The target is a DUF1652 domain-containing protein from Pseudomonas: MNMKQIAGLFEDFIPSYECHASPGAQGSITLQFDSRVTSDAHFTIQGITPERLANEQRILEISQTLQDEFALVRAGLHRKPHV

The starting binder is a nanobody (VHH), numbered sequentially along its chain: QVQLVESGGGLVQAGGSLRLSCAASGSIENIRLMGWYRQAPGKERELVAAIVTRLGLTYYADSVKGRFTISRDNAKNTVYLQMNSLKPEDTAVYYCAALDSVDGKDYWGQGTQVTVSS

Here is the predicted structure of the unmutated complex.
């Protein structure tokens, strides 16, 4: 599965984000996600082994985790410090 | 339950570099997100960079993207912020923060001053 196919599947599973997949260090893959809705939501994952992105089912599983993690970081953007 | 200890702040000339460290201890098993916030005088505290522990997802504010790098040393439960190409507008108190996904509590360090002279 090539970088465009990987990015396309992530965009299918997370349609509110654009995805760019590129080669990383030591044969790893870097994923960049940019929100189509807000201009300040940009997320990066470096160092993913190609095996973790080898098929649609594995990409679906990672997509589900990413949606939870995007929400966690976005909630952090609005957190008030505890005194 | 969770203690965060920051270090590495200081005075540096524009274009210089600093590395901040944040060591976490205590009941840290449910900490999902660690990050750096900063607050300049008269401004609201803003999230500068964050790292999520499961996939290593990173976030950077647009103003620091390409200049700052967040990383984590899992063995030491320490998060670092490598700050390169520093600008006077980066001058702020930098706070380490940790977010527990189970109890919903935020934990904060005491802050470390970063001052960038022009």
């Amino acid at each position: 599965m090539n970088m465009k196919q990987i990015a396309g599947l992530f965009e299918d599973f997370i349609p509110s984000y654009e995805c760019h997949a590129s080669p990383g260090a030591q044969g790893s893959i870097t994923l960049q996600f940019d929100s189509r809705v807000t201009s300040d939501a940009h997320f990066t994952i470096q160092g993913i082994t190609p095996e973790r992105l080898a098929n649609e089912q594995r990409i679906l599983e990672i997509s589900q985790t990413l949606q939870d993690e995007f929400a966690l970081v976005r909630a952090g953007l609005h957190r008030k410090p505890h005194v | 339950q969770v203690q965060l200890v920051e270090s590495g702040g200081g005075l540096v000339q524009a274009g210089g570099s600093l590395r901040l460290s944040c060591a976490a201890s205590g009941s840290i098993e449910n900490i999902r997100l660690m990050g750096w916030y900063r607050q300049a005088p008269g401004k609201e505290r803003e999230l500068v960079a964050a790292i999520v522990t499961r996939l290593g997802l990173t976030y950077y504010a647009d103003s620091v993207k390409g200049r700052f790098t967040i990383s984590r040393d899992n063995a030491k439960n320490t998060v670092y912020l490598q700050m390169n190409s520093l600008k006077p507008e980066d001058t702020a108190v930098y706070y380490c923060a940790a977010l527990d996904s189970v109890d919903g509590k935020d934990y904060w360090g005491q802050g470390t001053q970063v001052t960038v002279s022009s």

On the target, the site comprises a helical surface from Ile62 to Leu77, a neighbouring strand from His42 to Gln46, and a loop bearing Arg79, Lys80 and Pro81. The binder's CDR2 meets both helix and strand, CDR1 touches the helix, and CDR3 and the framework reach the loop. Nothing here has been made or tested; all structures and binding effects are computed.

## Design 1: R32H and Y59N

R32H with Y59N is a probable large impairment. Originally, the binder's Arg32 in CDR1 grazes target Glu69 and Leu72, while Tyr59 in CDR2 rests on Phe43, Val73 and Leu77. The variant has no reliable pose, and neither replacement can be blamed alone.

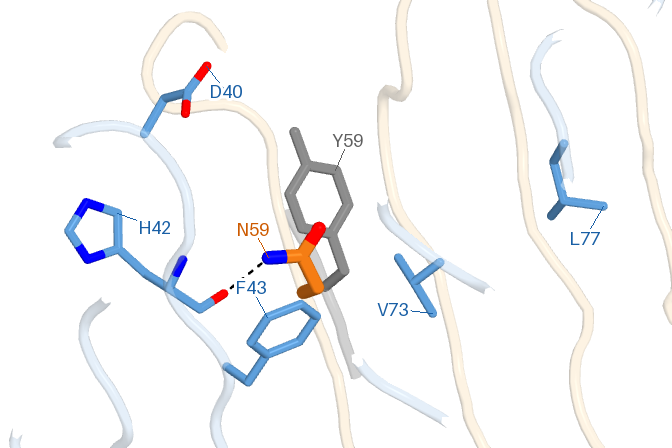
Y59N near target Phe43, Val73 and Leu77, with the old side chain gray, the new one orange and target residues blue. Only one of the repeated predictions is pictured each time, with dashes for its possible hydrogen bonds; the description keeps to bonds found in a majority of the models.

## Design 2: L57A

The L57A variant's predicted grip is looser than before. Leu57 in CDR2 bridges the target's strand (Phe43, Ile45) and helix (Glu69, Phe70). Alanine keeps only Ile45, and is probably too short to fill this largely hydrophobic space.

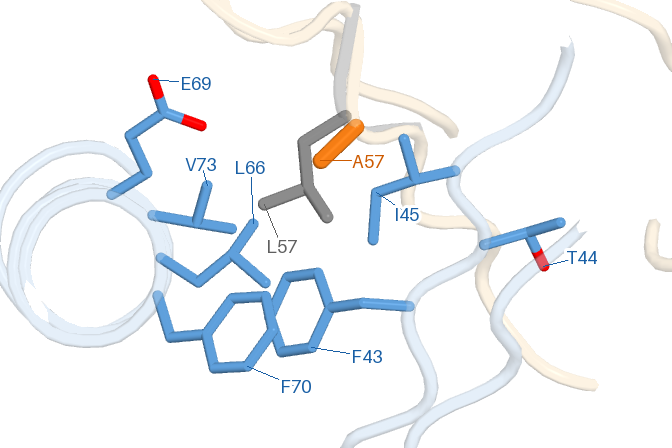
L57A with target Phe43, Ile45, Glu69 and Phe70.

## Design 3: R32S and D106E

Together, R32S and D106E loosen modelled binding. Ser32 just brushes target Leu72, and Glu106 in CDR3 keeps the aspartate's salt bridge to Arg79. Framework Trp108 loses target Pro81, but the cost cannot be assigned to either replacement.

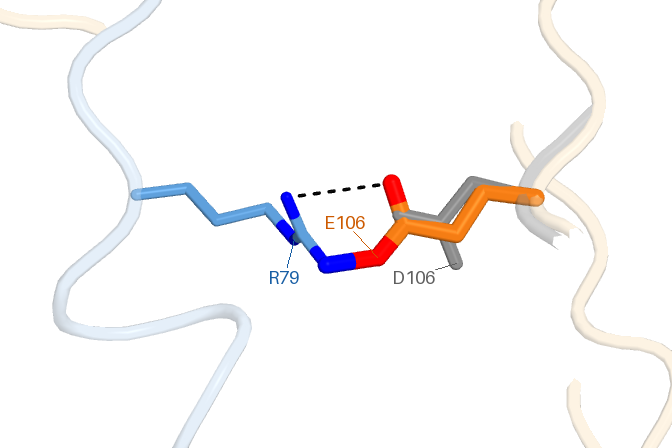
D106E beside target Arg79, with the old binder laid onto the new pose.

## Design 4: V102G

For the V102G variant, predicted binding strength grows. Neither valine nor glycine at this CDR3 position steadily touches the target, but nearby Asp100 now meets target Leu72. Glycine may let the loop settle differently. This becomes the best design so far.

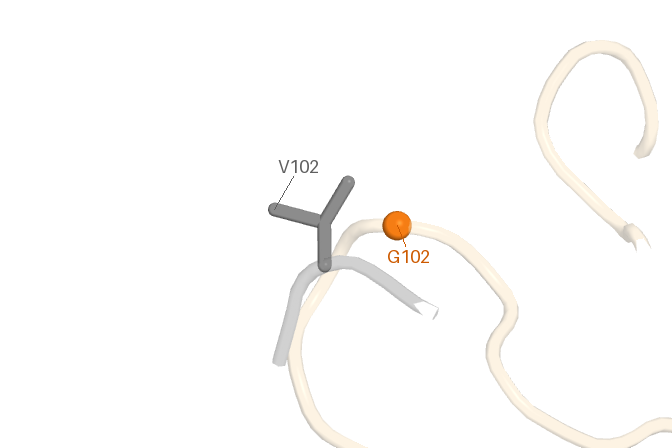
V102G, with no target residue close enough to draw.

## Design 5: Y59T

Carrying Y59T, the binder falls far behind the best design so far in predicted binding. Threonine keeps target Phe43 and Val73 and adds a hydrogen bond to the His42 backbone, but loses Leu77. The bond apparently cannot make up for the ring's broad surface.

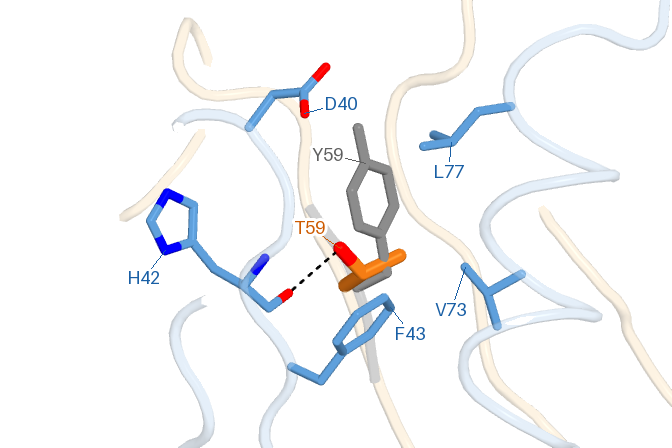
Y59T with target His42, Phe43, Val73 and Leu77.

## Design 6: L55V

Given L55V, the binder is expected to bind much worse. Leu55 in CDR2 sits against target Thr65, Leu66 and Glu69, whereas valine only skims these and their neighbours. Shorter and branched closer to the backbone, it probably cannot reach as deep.

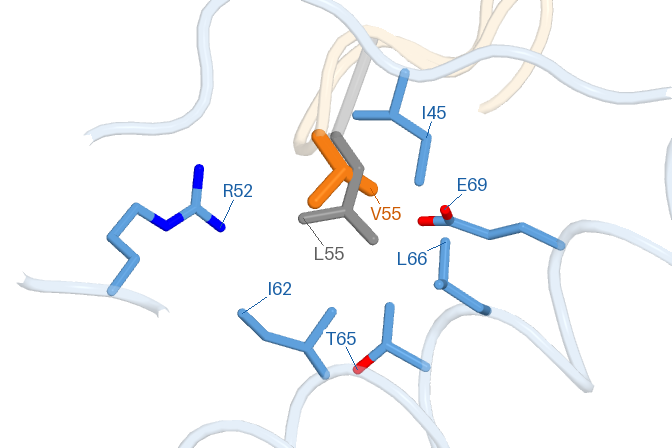
L55V with target Thr65, Leu66 and Glu69.

## Design 7: L99W

L99W is a probable wash for modelled binding. Leu99 in CDR3 lightly touches target Gly76 and Arg79; tryptophan presses against both and hydrogen-bonds to the Leu72 backbone. The extra contact brings no clear benefit, for reasons that are not evident, and leucine stays.

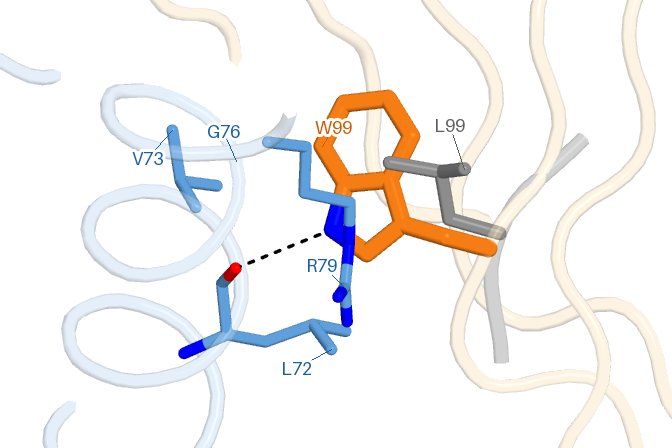
L99W with target Leu72, Gly76 and Arg79.

## Design 8: L55I and L57G

With L55I and L57G, the expected grip is far looser, and no dependable pose emerges. Both CDR2 leucines that lie against the target helix around Glu69 are gone. Isoleucine shifts the branch point and glycine removes the side chain, but their effects are not separable here.

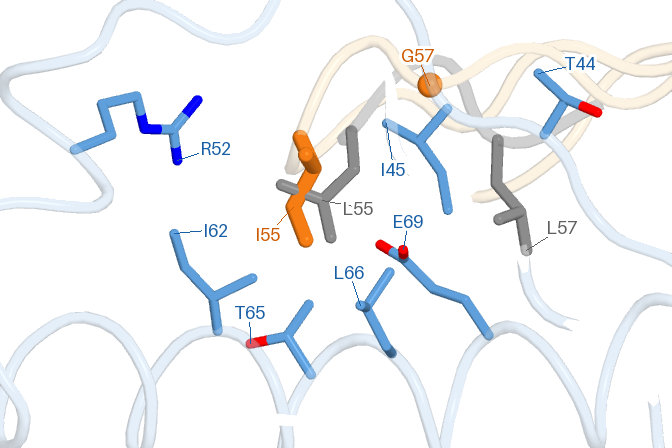
L55I and L57G near target Ile45, Thr65, Leu66 and Glu69.

## Design 9: V52Y and Y59Q

Introducing V52Y and Y59Q sharply weakens predicted binding, leaving the pose uncertain. Tyrosine may crowd the spot where CDR2's Val52 meets target Glu69, and polar glutamine may cover Phe43, Val73 and Leu77 poorly. Either could be responsible.

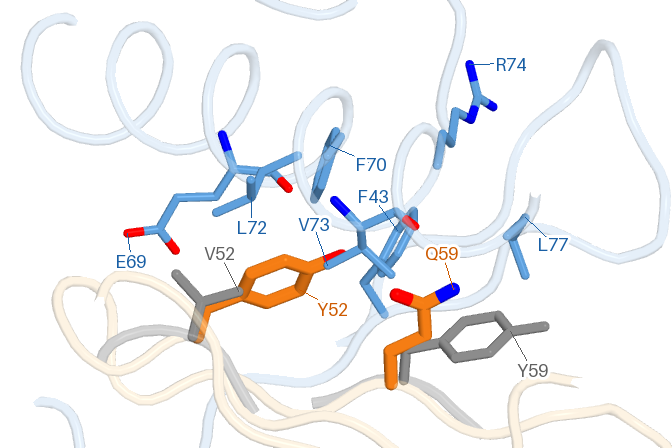
V52Y and Y59Q near target Phe43, Glu69, Val73 and Leu77, with the variant laid onto the earlier design's pose.

## Design 10: R32Y

For R32Y, computed binding strength shrinks greatly. Tyrosine lies on target Leu72, as arginine does in the best design so far, but the binder's Leu33 and Asp100 both lose that residue. The ring may displace them, and new contacts with target His42 and Arg79 do not compensate.

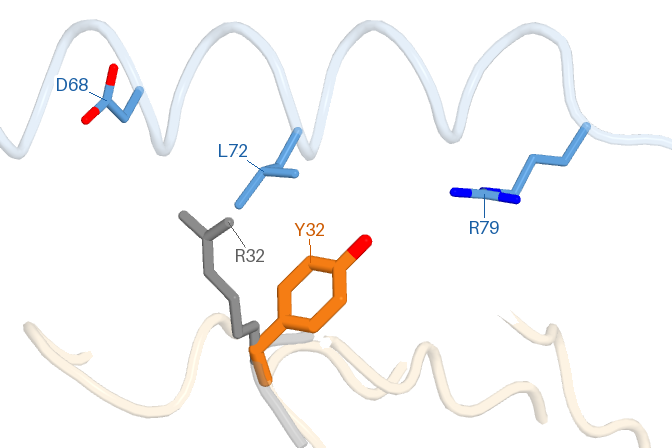
R32Y with target Asp68, Leu72 and Arg79.

## Design 11: T58D

The T58D binder is predicted to underperform the best design so far. Thr58 in CDR2 pairs backbone to backbone with target Thr44 and makes a further hydrogen bond to that backbone. Aspartate keeps only the pairing, and its charge gains no partner.

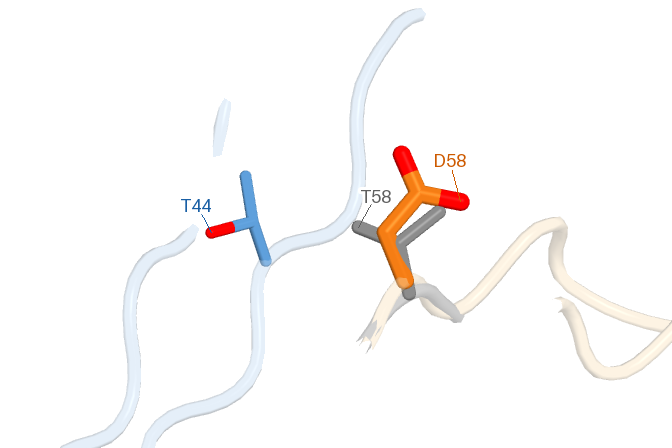
T58D beside target Thr44.

## Design 12: T58M

With T58M, the binder is predicted to bind better. Methionine also keeps the backbone pairing and gives up the further bond, but it lies across target Thr44 and Gln46. That packing, which aspartate lacks, plausibly outweighs the loss. This is now the best design so far.

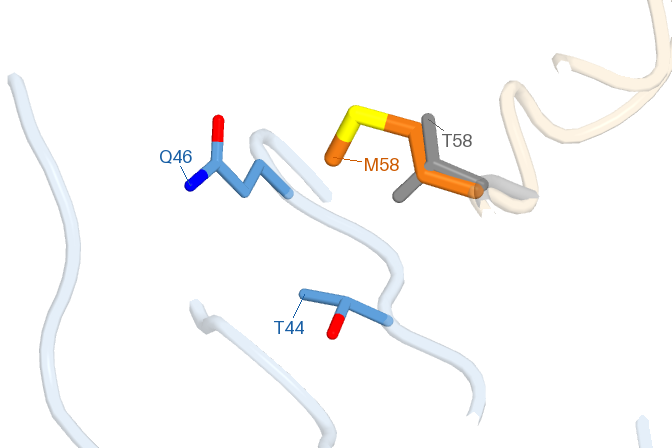
T58M with target Thr44 and Gln46.

## Design 13: L57A

L57A, now alongside Gly102 and Met58, is a probable large impairment. Alanine touches target Ile45 and Glu69 and gains a backbone hydrogen bond to Glu69, but loses Phe43 and Phe70. Framework Tyr37 also loses its packing against target Gly76. New Leu55 contacts seem no substitute for filling the space by the phenylalanines.

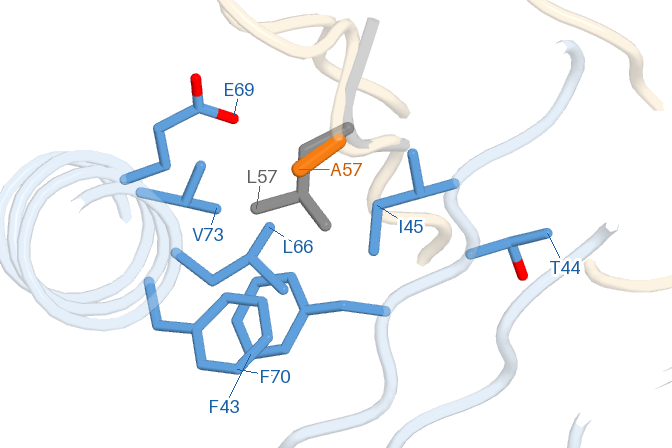
L57A with target Phe43, Ile45, Glu69 and Phe70.

## Design 14: L33Y, R54G and D100F

With L33Y, R54G and D100F, the modelled grip is tighter. Tyr33 in CDR1 adds target Gly76 to leucine's contacts with Leu72 and Val73. Phe100 extends from Leu72 to Ala75, Gly76 and Arg79. In CDR2, Gly54 gives up arginine's contact with Thr65, while Leu55 gains a backbone hydrogen bond to Glu69.

The small target residues Ala75 and Gly76 plausibly leave room for flat rings, though no single replacement can be credited. All three carry forward.

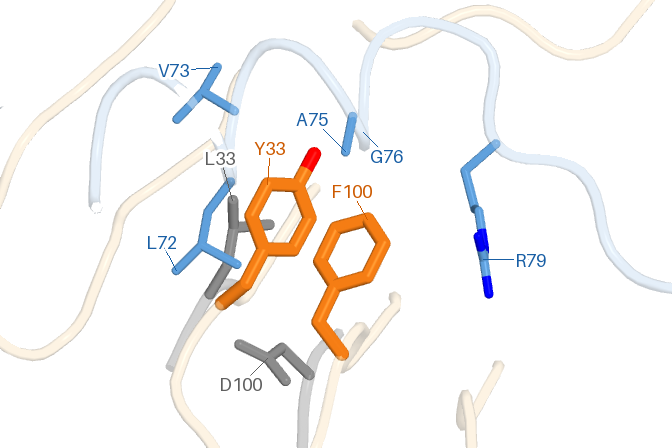
D100F and L33Y with target Leu72, Val73, Ala75, Gly76 and Arg79.

## Design 15: L55A and D106L

Combining L55A and D106L greatly loosens predicted binding. Ala55 retains the backbone bond to target Glu69 but loses all of leucine's packing, from Ile45 and Ile62 to Glu69. Leu106 touches Arg79 but cannot form a salt bridge, and the binder's Tyr33 slips off Val73 and Gly76. Either replacement could account for the decline.

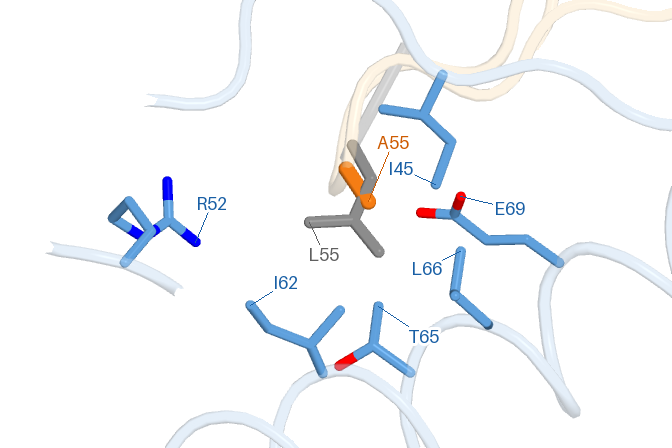
L55A with target Ile45, Ile62, Thr65, Leu66 and Glu69.

## Design 16: Y33M

For Y33M, predicted binding strength persists at about the same level. Methionine covers target Leu72 and Val73 but not Gly76, suggesting that hydrophobic cover matters more here than the ring itself. Tyrosine is retained.

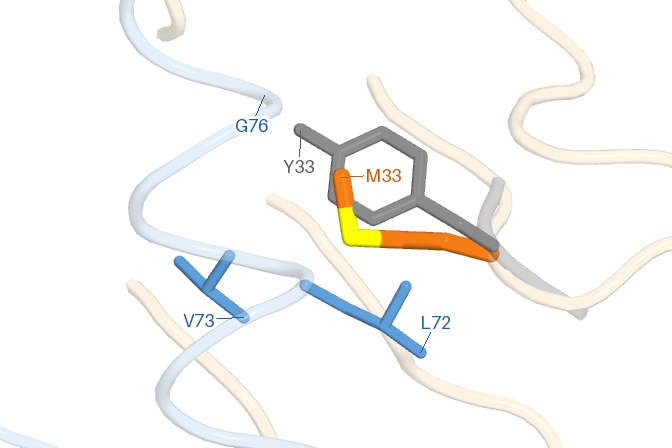
Y33M with target Leu72, Val73 and Gly76.

## Design 17: Y33R, L55G and F100E

Carrying Y33R, L55G and F100E, the binder is expected to trail the best design so far by a wide margin. No credible pose is found. Charged side chains replace the rings over target Leu72 and Gly76, and glycine removes the leucine beside Ile45 and Leu66. Each change plausibly costs nonpolar contact.

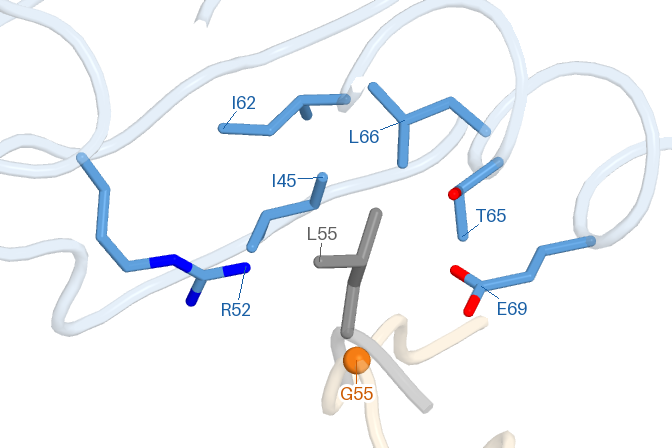
L55G near target Ile45, Ile62, Leu66 and Glu69.

## Design 18: V52T and Y59H

Given V52T and Y59H, the binder is predicted to bind better. Threonine, similar in shape to valine, still touches target Glu69 and adds a hydrogen bond to it. His59 bonds to the His42 backbone, as Thr59 does, yet keeps Phe43, Val73 and Leu77, probably because it is still a ring.

The Gly54 backbone also bonds to target Glu69, and Leu57 reaches Leu66. Both replacements carry forward, with their separate contributions unknown.

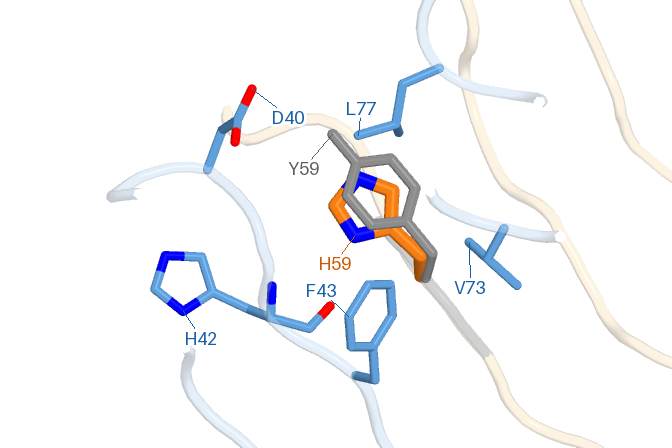
Y59H with target His42, Phe43, Val73 and Leu77.

## Design 19: L57G

L57G is a probable impairment. Where leucine contacts target Phe43, Ile45, Leu66, Glu69 and Phe70, glycine only brushes Thr44, Ile45 and Glu69. The binder's Leu55 loses Ile45 and His59 loses Phe43, suggesting that Leu57 also helps seat its neighbours.

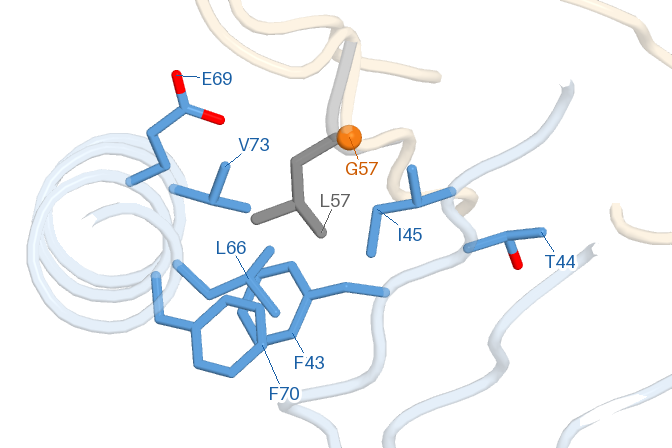
L57G with target Phe43, Ile45, Leu66, Glu69 and Phe70.

## What the predictions favor

The best design overall is design 18, which carries L33Y, V52T, R54G, T58M, Y59H, D100F and V102G. It has a confidently modelled interface and is predicted to bind far better than the starting nanobody.

Its sequence is: QVQLVESGGGLVQAGGSLRLSCAASGSIENIRYMGWYRQAPGKERELVAAITTGLGLMHYADSVKGRFTISRDNAKNTVYLQMNSLKPEDTAVYYCAALFSGDGKDYWGQGTQVTVSS

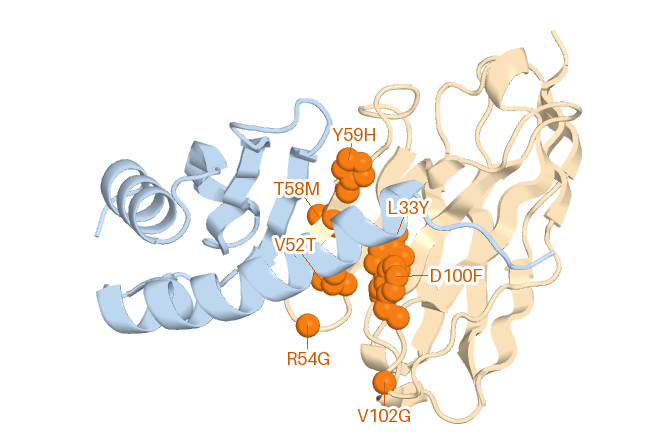
The whole final complex, with the target pale blue, the binder pale orange and side chains that differ from the start as orange spheres.

The predictions favor a CDR2 that fills the space between the target's strand and helix. That means leucines at binder positions 55 and 57, and a ring at 59 spanning target Phe43, Val73 and Leu77. Position 58 does best with methionine lying across Thr44 and Gln46 while its backbone pairs with the strand. Threonine at 52 and the backbone at 54 and 55 offer hydrogen bonds to target Glu69.

Around target Leu72 to Gly76, the models favor hydrophobic cover from tyrosine or methionine at binder position 33 and phenylalanine at 100, though the latter appears only in combination. Glycine is preferred to valine at 102. Arg32 is worth keeping, as is Asp106 opposite target Arg79.

The changes to avoid are shortening either CDR2 leucine, giving up the ring at 59, and placing aspartate at 58 or tyrosine at 32. An added hydrogen bond is unlikely to improve predicted binding if it comes at the cost of hydrophobic packing.